Nanobody variants against a thiamine-binding protein domain-containing protein

The target is a thiamine-binding protein domain-containing protein from Pseudomonadota: MSADLHLHELHMAHPSFSRSRRLRPAFLSLSLLACGAAWAQQAPSAVASPAPSRHMIAEIQVIPRPAGTSNDRYKHVDAAIAVIQGSGLKYEVHGLGTVIEGPPEKIWPLLQAVHQATLEAGAERNLSMIKVSSGAEPGGPRVDDLVRKFRK

The starting binder is a nanobody, numbered sequentially along its chain: EVQLVESGGGVVQPGGSLRLSCAASGFLFVAYRLYWYRQAAGIERELIASIKVAGKTKYVDSVKGRFTISRDNSENTMYLQMNSLRAEDTGLYYCAAEPLTSDFSADSDDIDYWGQGTLVTVSS

A model of the two together, with the target as the first chain:
């Protein structure tokens, strides 16, 4: 018997308690929104500005092996970049990586997806090098705040 | 919040065509594998087409060559072009989304998000 089966048998102890992953947030959100739907204005929510999101800057370099195919030499790298391009987040592609910025709840899943996109595109292995920067408070520095004075 | 909304279903004669759309909101669309399922009366939902994040597609044999799945990440929309429709294509068509970060699975229990379905009726 393999030790991996014992680790996977811990998944047998993953009871339906992990059903929270299958709970659609929409059901809970819909209930709350339905309670507030009596008024067209939603005045309390409309008056209160959302708290500022925390801001994260990330840089990711993917190094898939192979980087592509004989007919498309960078196919797997391009697949990773395409995920970033379709994210709607602010980004800049550089020669050794891509800088991305936005709220942490979008950045973290995006980084994981960028890594996996190389494998899904056909790479046998991928190494990702990731740097992240964030602050404890909302309104941390933007890429432009950090580099603007050096661009002129 | 998270929504998947199908449209484009309707009644069509055998040999006809329909184009289904699935408009998505509330999640990072580009990072999701996307699927079309269909459900005929009295049977389980079946996967009929999939499109991965990088664009690779797969089809069940019964629709291969007649159906084309596509995605437009800039519009957060997936499509199913259905040509040469047959009576056995009649059913409720669902779009579904699975995050790239999960293990790839054809198991519908692993799907994060489902649409409400759009009805396609192929009748002579």
């Amino acid at each position: 018997m393999s030790a991996d089966l014992h680790l996977h048998e811990l998944h047998m102890a993953h009871p339906s308690f992990s059903r929270s992953r299958r709970l659609r947030p929409a059901f809970l959100s819909l209930s709350l929104l339905a309670c507030g739907a009596a008024w067209a204005q939603q005045a309390p929510s409309a008056v209160a500005s959302p708290a500022p999101s925390r801001h994260m800057i990330a840089e990711i370099q993917v190094i898939p092996r192979p980087a592509g195919t004989s007919n498309d030499r960078y196919k797997h790298v391009d697949a990773a970049i395409a995920v970033i391009q379709g994210s709607g987040l602010k980004y800049e592609v550089h020669g050794l990586g891509t800088v991305i910025e936005g709220p942490p709840e979008k950045i973290w899943p995006l980084l994981q997806a960028v890594h996996q996109a190389t494998l899904e595109a056909g790479a046998e292995r991928n190494l990702s090098m990731i740097k992240v920067s964030s602050g404890a408070e909302p309104g941390g520095p933007r890429v432009d705040d950090l580099v603007r004075k050096f661009r002129k | 919040e998270v929504q998947l909304v199908e449209s484009g279903g309707g009644v069509v004669q055998p040999g006809g065509s329909l184009r289904l759309s699935c408009a998505a909101s509330g999640f990072l669309f580009v990072a999701y594998r996307l699927y079309w399922y269909r459900q005929a009366a009295g049977i389980e939902r079946e996967l009929i087409a999939s499109i991965k994040v990088a664009g690779k597609t797969k089809y069940v044999d019964s629709v291969k060559g007649r159906f084309t799945i596509s995605r437009d990440n800039s519009e957060n929309t997936m499509y199913l072009q259905m040509n040469s429709l047959r009576a056995e294509d009649t059913g409720l068509y669902y779009c579904a989304a699975e995050p790239l970060t999960s293990d790839f699975s054809a198991d519908s229990d692993d799907i994060d998000y489902w649409g409400q379905g759009t009805l396609v009726t192929v009748s002579s």

All structures and binding changes here are computed predictions, not laboratory measurements.

1. Is Lys52Gly/Leu100Val in the starting binder favourable or unfavourable for predicted binding? Strongly favourable, and this variant becomes the template for the next round. In CDR2, Lys52 rests against target Glu120, which glycine only grazes. In CDR3, the shorter valine keeps leucine's contacts with target Ala113 and Gln116 and trades Ala117 for Gln112. The binder shifts, bringing its Val53 onto target Ala117 and its Ala54 onto Glu120. Smaller side chains may let the loops settle closer to the helix, though neither change is tested alone.

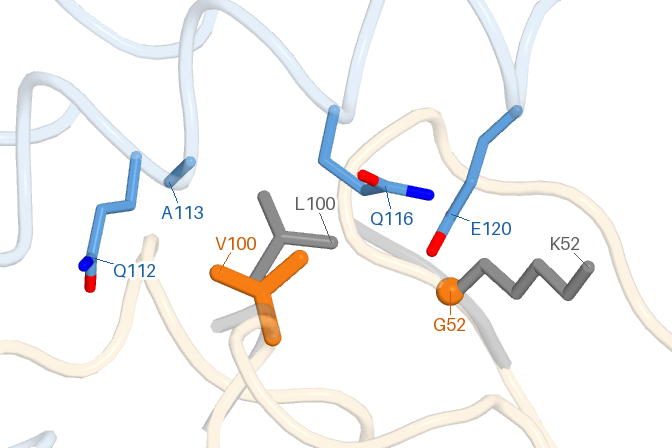
Lys52Gly/Leu100Val near target Gln112, Ala113, Gln116 and Glu120, with old side chains gray, new ones orange and target residues blue. The close-ups each come from a single predicted structure, whose polar contacts are dashed; some don't hold up in repeat predictions, and the text doesn't count them.

2. True or false: Pro99Gln/Thr101Ser would boost the binder's affinity for the target? True, predicted affinity goes up, and both CDR3 changes join the template. Pro99 has no steady partner, while glutamine brushes target Arg22, Pro109 and Gln112. Ser101 touches target Gln112 more lightly than threonine does. The pose moves, and backbone hydrogen bonds link binder Gly52 to target Glu120 and binder Val100 to target Gln112, while binder Lys56 settles against Glu120. The benefit may therefore come indirectly, from how the loops sit.

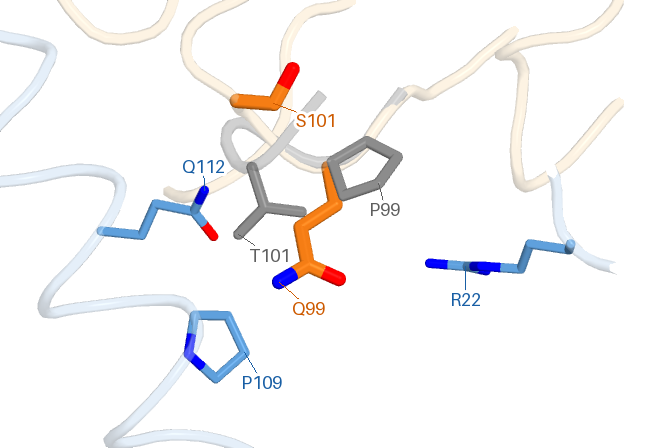
Pro99Gln/Thr101Ser with target Arg22, Pro109 and Gln112, the old binder overlaid on the new pose.

3. Would Gly52Lys/Asp107Ile be a gain or a loss for binding? A large predicted loss, so the template stays. The restored lysine lies against target Glu120 and forms a salt bridge with target Asp4, but glycine's backbone hydrogen bond disappears. In the shifted pose, binder Val53 moves from target Ala117 to Val83, and binder Lys56 loses its packing against Glu120. Position 107 in CDR3 has no steady contact either way, so suspicion falls on bulk at 52, for which a salt bridge seems poor compensation.

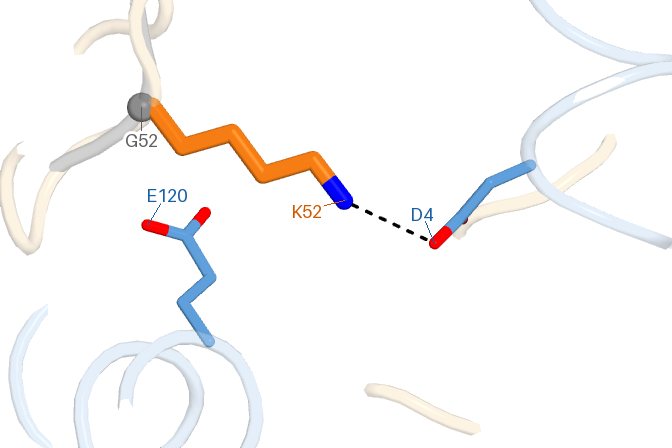
Gly52Lys with target Asp4 and Glu120, the old binder overlaid on the new pose.

4. Is Gly55Phe/Phe104Leu favourable or unfavourable for binding? Neither; it looks neutral in the prediction and is not kept. Before and after, position 55 in CDR2 only skims target Glu120, and position 104 in CDR3 only skims target Gln116. A shift brings binder Ala54 against target Ala121 without evident benefit. Both changed side chains probably lie too far out to bury much hydrophobic surface.

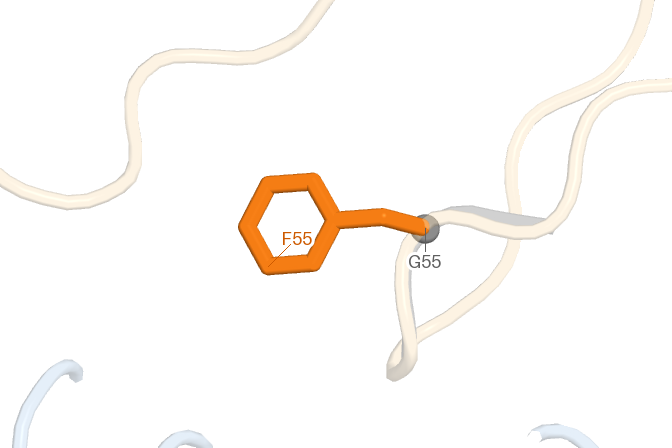
Gly55Phe, with no target residue close enough to be drawn.

5. True or false: Ala31Phe would strengthen binding? False; predicted affinity drops sharply, and the template keeps alanine. This CDR1 residue sets its methyl group against target Pro109. With phenylalanine, the binder cannot be placed reliably, so its new contacts are unknown. A likely reading is that the ring is too large for the space beside the helix.

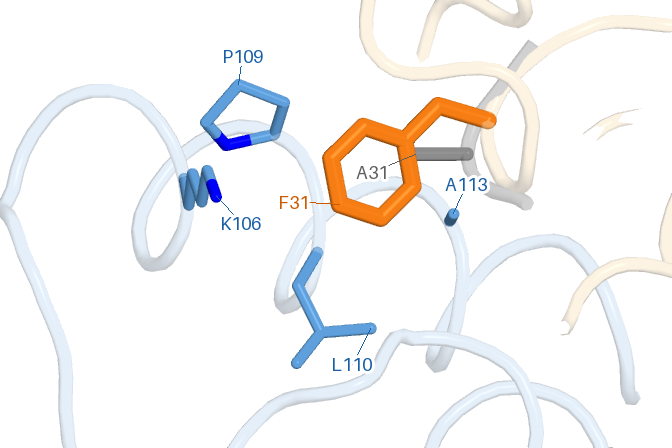
Ala31Phe with target Lys106, Pro109, Leu110 and Ala113.

6. Would Asp110Tyr be a gain or a loss for binding? Neither one, as modelled, and the template is unchanged. Asp110 in CDR3 leans on target Arg19, whereas tyrosine finds no lasting partner. As the pose adjusts, target Gln112 gains a hydrogen bond from binder Gln99 and loses its packing with binder Val100. These effects may cancel, or the Arg19 contact may simply contribute little.

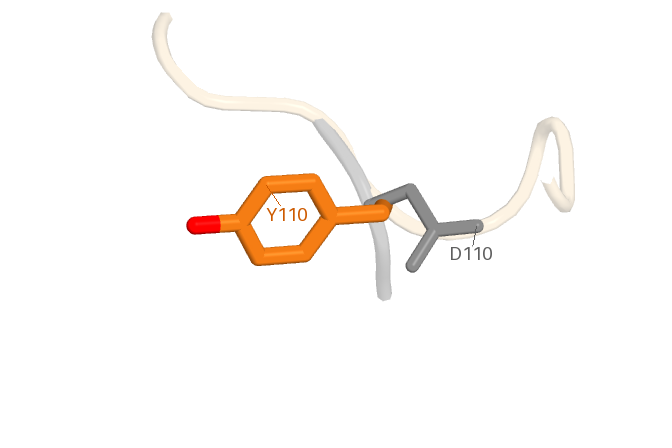
Asp110Tyr, the old binder overlaid on the new pose, with no target residue near enough to show.

7. Is Gly52Tyr/Val100Ile favourable or unfavourable for binding? Strongly unfavourable in the prediction, and both changes are dropped. Tyr52 presses against target Glu120 in place of glycine's backbone hydrogen bond. As in round 3, binder Val53 leaves target Ala117 and binder Lys56 stops packing against Glu120. Ile100 preserves most of valine's contacts, losing only the packing with target Gln112. The resemblance to round 3 points toward crowding at 52, although isoleucine may share the blame.

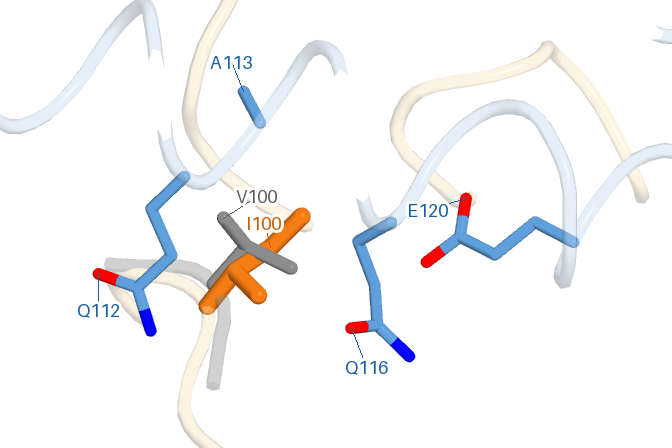
Val100Ile with target Gln112, Ala113, Gln116 and Glu120.

8. True or false: Asp103Ser would raise the binder's affinity? False; computed affinity stays level, and the template retains aspartate. Asp103 in CDR3 has only a glancing contact with target Arg19, and serine has no steady contact at all. Opposite charges that meet so loosely, probably surrounded by water, may be worth very little.

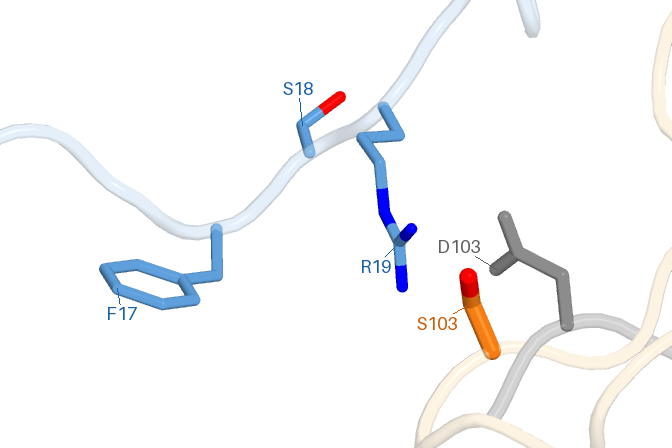
Asp103Ser with target Phe17, Ser18 and Arg19.

9. Would Arg33Tyr be a gain or a loss for binding? A predicted gain, and it enters the template. Arg33 in CDR1 has no steady target contact at this stage, while tyrosine lightly touches target Gln116 and Glu120. The binder resettles: its Val53 adds packing against target Val83, its Val100 eases off target Gln112, and a backbone hydrogen bond to Glu120 passes from its Gly52 to its Gly55. Since the ring makes so little contact itself, it may help mainly by positioning the neighbouring CDR2 loop.

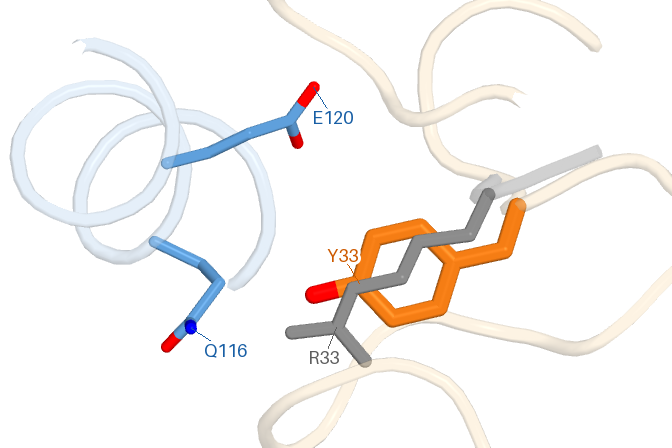
Arg33Tyr with target Gln116 and Glu120.

10. Is Ile111Asp favourable or unfavourable for binding? Unfavourable, as computed, so isoleucine stays. Ile111 in CDR3 has no regular partner on the target, whereas aspartate forms a salt bridge with target Arg24, which also gains a backbone hydrogen bond with binder Asp110. However, the pose shifts and binder Val53 loses target Val83. The new polar contacts may not repay that lost hydrophobic packing, or isoleucine may help hold CDR3 in shape.

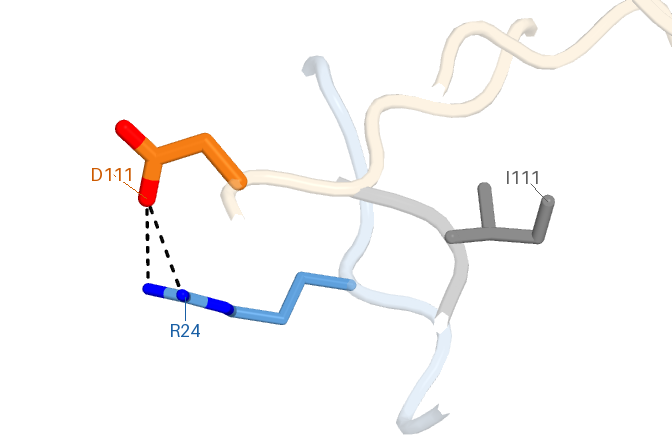
Ile111Asp with target Arg24, the old binder overlaid on the new pose.

11. True or false: Gln99Pro/Asp103Ser would improve affinity? False; predicted affinity holds steady, and the template stands. Binder Gln99 gives up faint contacts with target Pro109 and Gln112, as does binder Asp103 with target Gln116. Elsewhere, binder Leu28, Asn73 and Val100 pick up target Pro109, Gly86 and Gln112 respectively, while binder Val53 loses target Val83. Both replaced side chains seem dispensable. This hints that Thr101Ser matters more in round 2, although it is never tested alone.

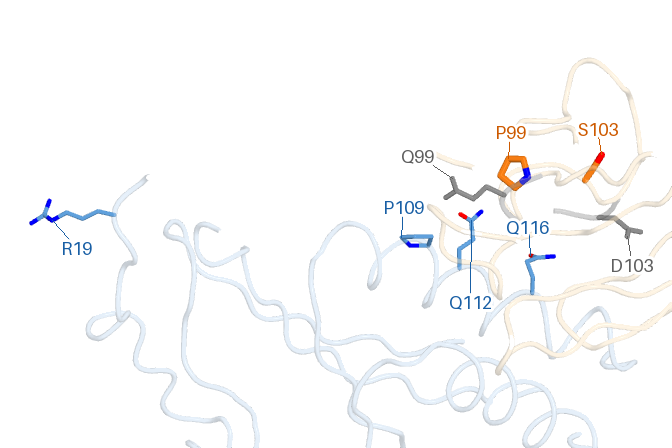
Gln99Pro/Asp103Ser with target Arg19, Pro109, Gln112 and Gln116.

12. Would Gly52Arg/Lys56Arg be a gain or a loss for binding? A large loss in the prediction, and neither change is kept. Arg52 lies against target Glu120, which glycine hardly reaches. Lys56 both packs against that glutamate and makes a backbone hydrogen bond to it, whereas Arg56 only bonds to the glutamate's backbone. The binder moves, its Gly55 loses its bond to Glu120, and its Val53 leaves target Val83. A long side chain at 52 again seems to displace CDR2, though Arg56 could contribute.

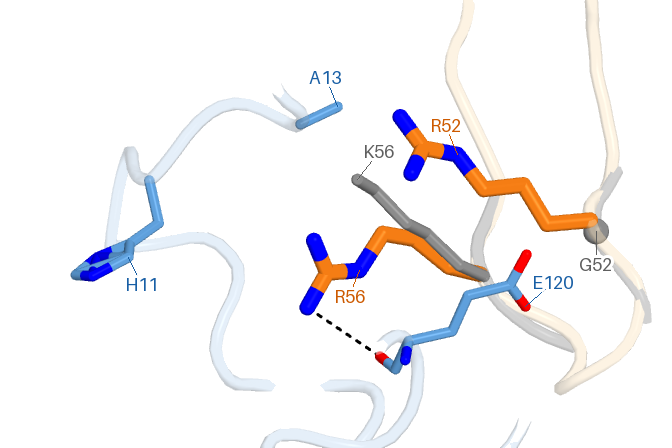
Gly52Arg/Lys56Arg with target His11, Ala13 and Glu120, the old binder overlaid on the new pose.

13. Is Ala54Val/Gly55Lys favourable or unfavourable for binding? Neither; modelled binding is about the same, and the template is retained. Valine keeps alanine's contacts with target Ala117 and Glu120 and also reaches Ala79 and Ala121. Both CDR2 positions preserve their backbone hydrogen bonds to Glu120. That may explain the tolerance, since different side chains can ride on the same backbone, but the extra packing brings no apparent reward.

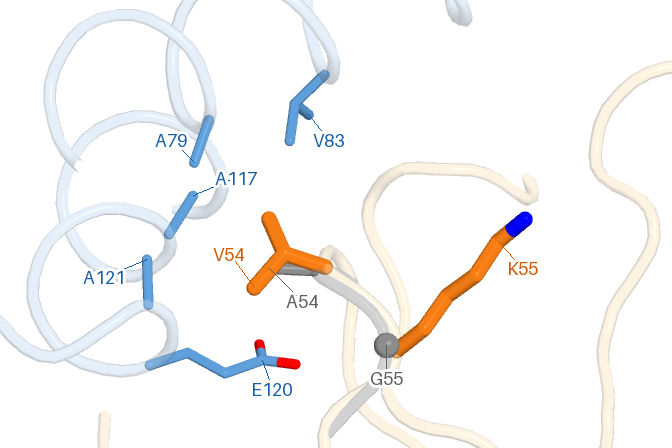
Ala54Val/Gly55Lys with target Ala79, Val83, Ala117, Glu120 and Ala121, the old binder overlaid on the new pose.

14. True or false: Ser102Gly would boost affinity? False; expected affinity stays level, and serine remains in the template. Ser102 in CDR3 makes a backbone hydrogen bond to target Gln116, which the more flexible glycine merely brushes. The contacts do not explain why losing this bond costs so little.

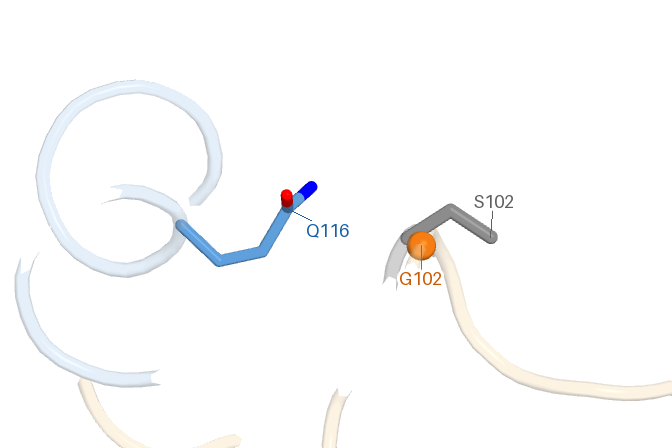
Ser102Gly with target Gln116, the old binder overlaid on the new pose.

15. Would Ala31Tyr be a gain or a loss for binding? A large predicted loss, so alanine stays. Its packing against target Pro109 gives way to a complex too uncertain to interpret. Tyrosine fares like phenylalanine in round 5 despite its polar hydroxyl, which suggests that the size of the ring is the problem.

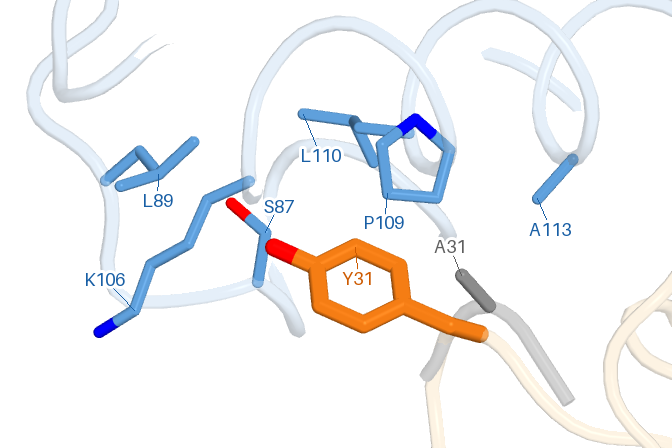
Ala31Tyr with target Ser87, Leu89, Lys106, Pro109, Leu110 and Ala113.

The best design overall is the template from round 9, carrying Arg33Tyr/Lys52Gly/Pro99Gln/Leu100Val/Thr101Ser. Its interface is modelled with confidence, and its predicted binding is far better than the starting binder's.

Its sequence is: EVQLVESGGGVVQPGGSLRLSCAASGFLFVAYYLYWYRQAAGIERELIASIGVAGKTKYVDSVKGRFTISRDNSENTMYLQMNSLRAEDTGLYYCAAEQVSSDFSADSDDIDYWGQGTLVTVSS

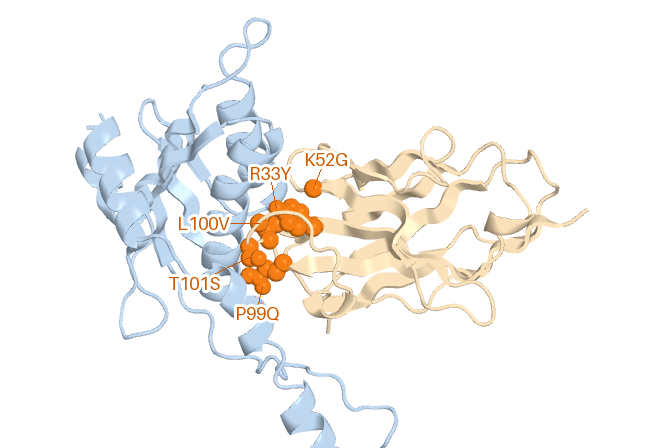
The final complex, with the target pale blue, the binder pale orange and side chains that differ from the start as orange spheres.

The predictions favour a binder that fits closely against the target's helices. In CDR1, Leu28 supplies aliphatic packing against target Ser87, Lys106 and Leu110, binder Val30 covers target Val83, Gly86 and Ser87, and the binder's small Ala31 meets target Pro109. Tyrosine is preferred to arginine at binder position 33. In CDR2, the backbone from Val53 to Lys56 hydrogen-bonds to target Glu120, apparently helped by glycine at 52, while the hydrophobic Val53 spans target Val83 and Ala117. In CDR3, a compact valine at 100 suits target Ala113 and Gln116.

The predictions disfavour aromatic rings at binder position 31. Bulk at 52 also looks best avoided: lysine, tyrosine and arginine each accompany a large predicted loss, though always alongside another change. Salt bridges to target Asp4 or Arg24 bring no net benefit in variants that lose CDR2 packing. The changes tried at binder positions 54, 55, 102, 103, 104 and 110 look neutral, so the modelled priority is to keep CDR1 snug and the CDR2 backbone close around target Glu120.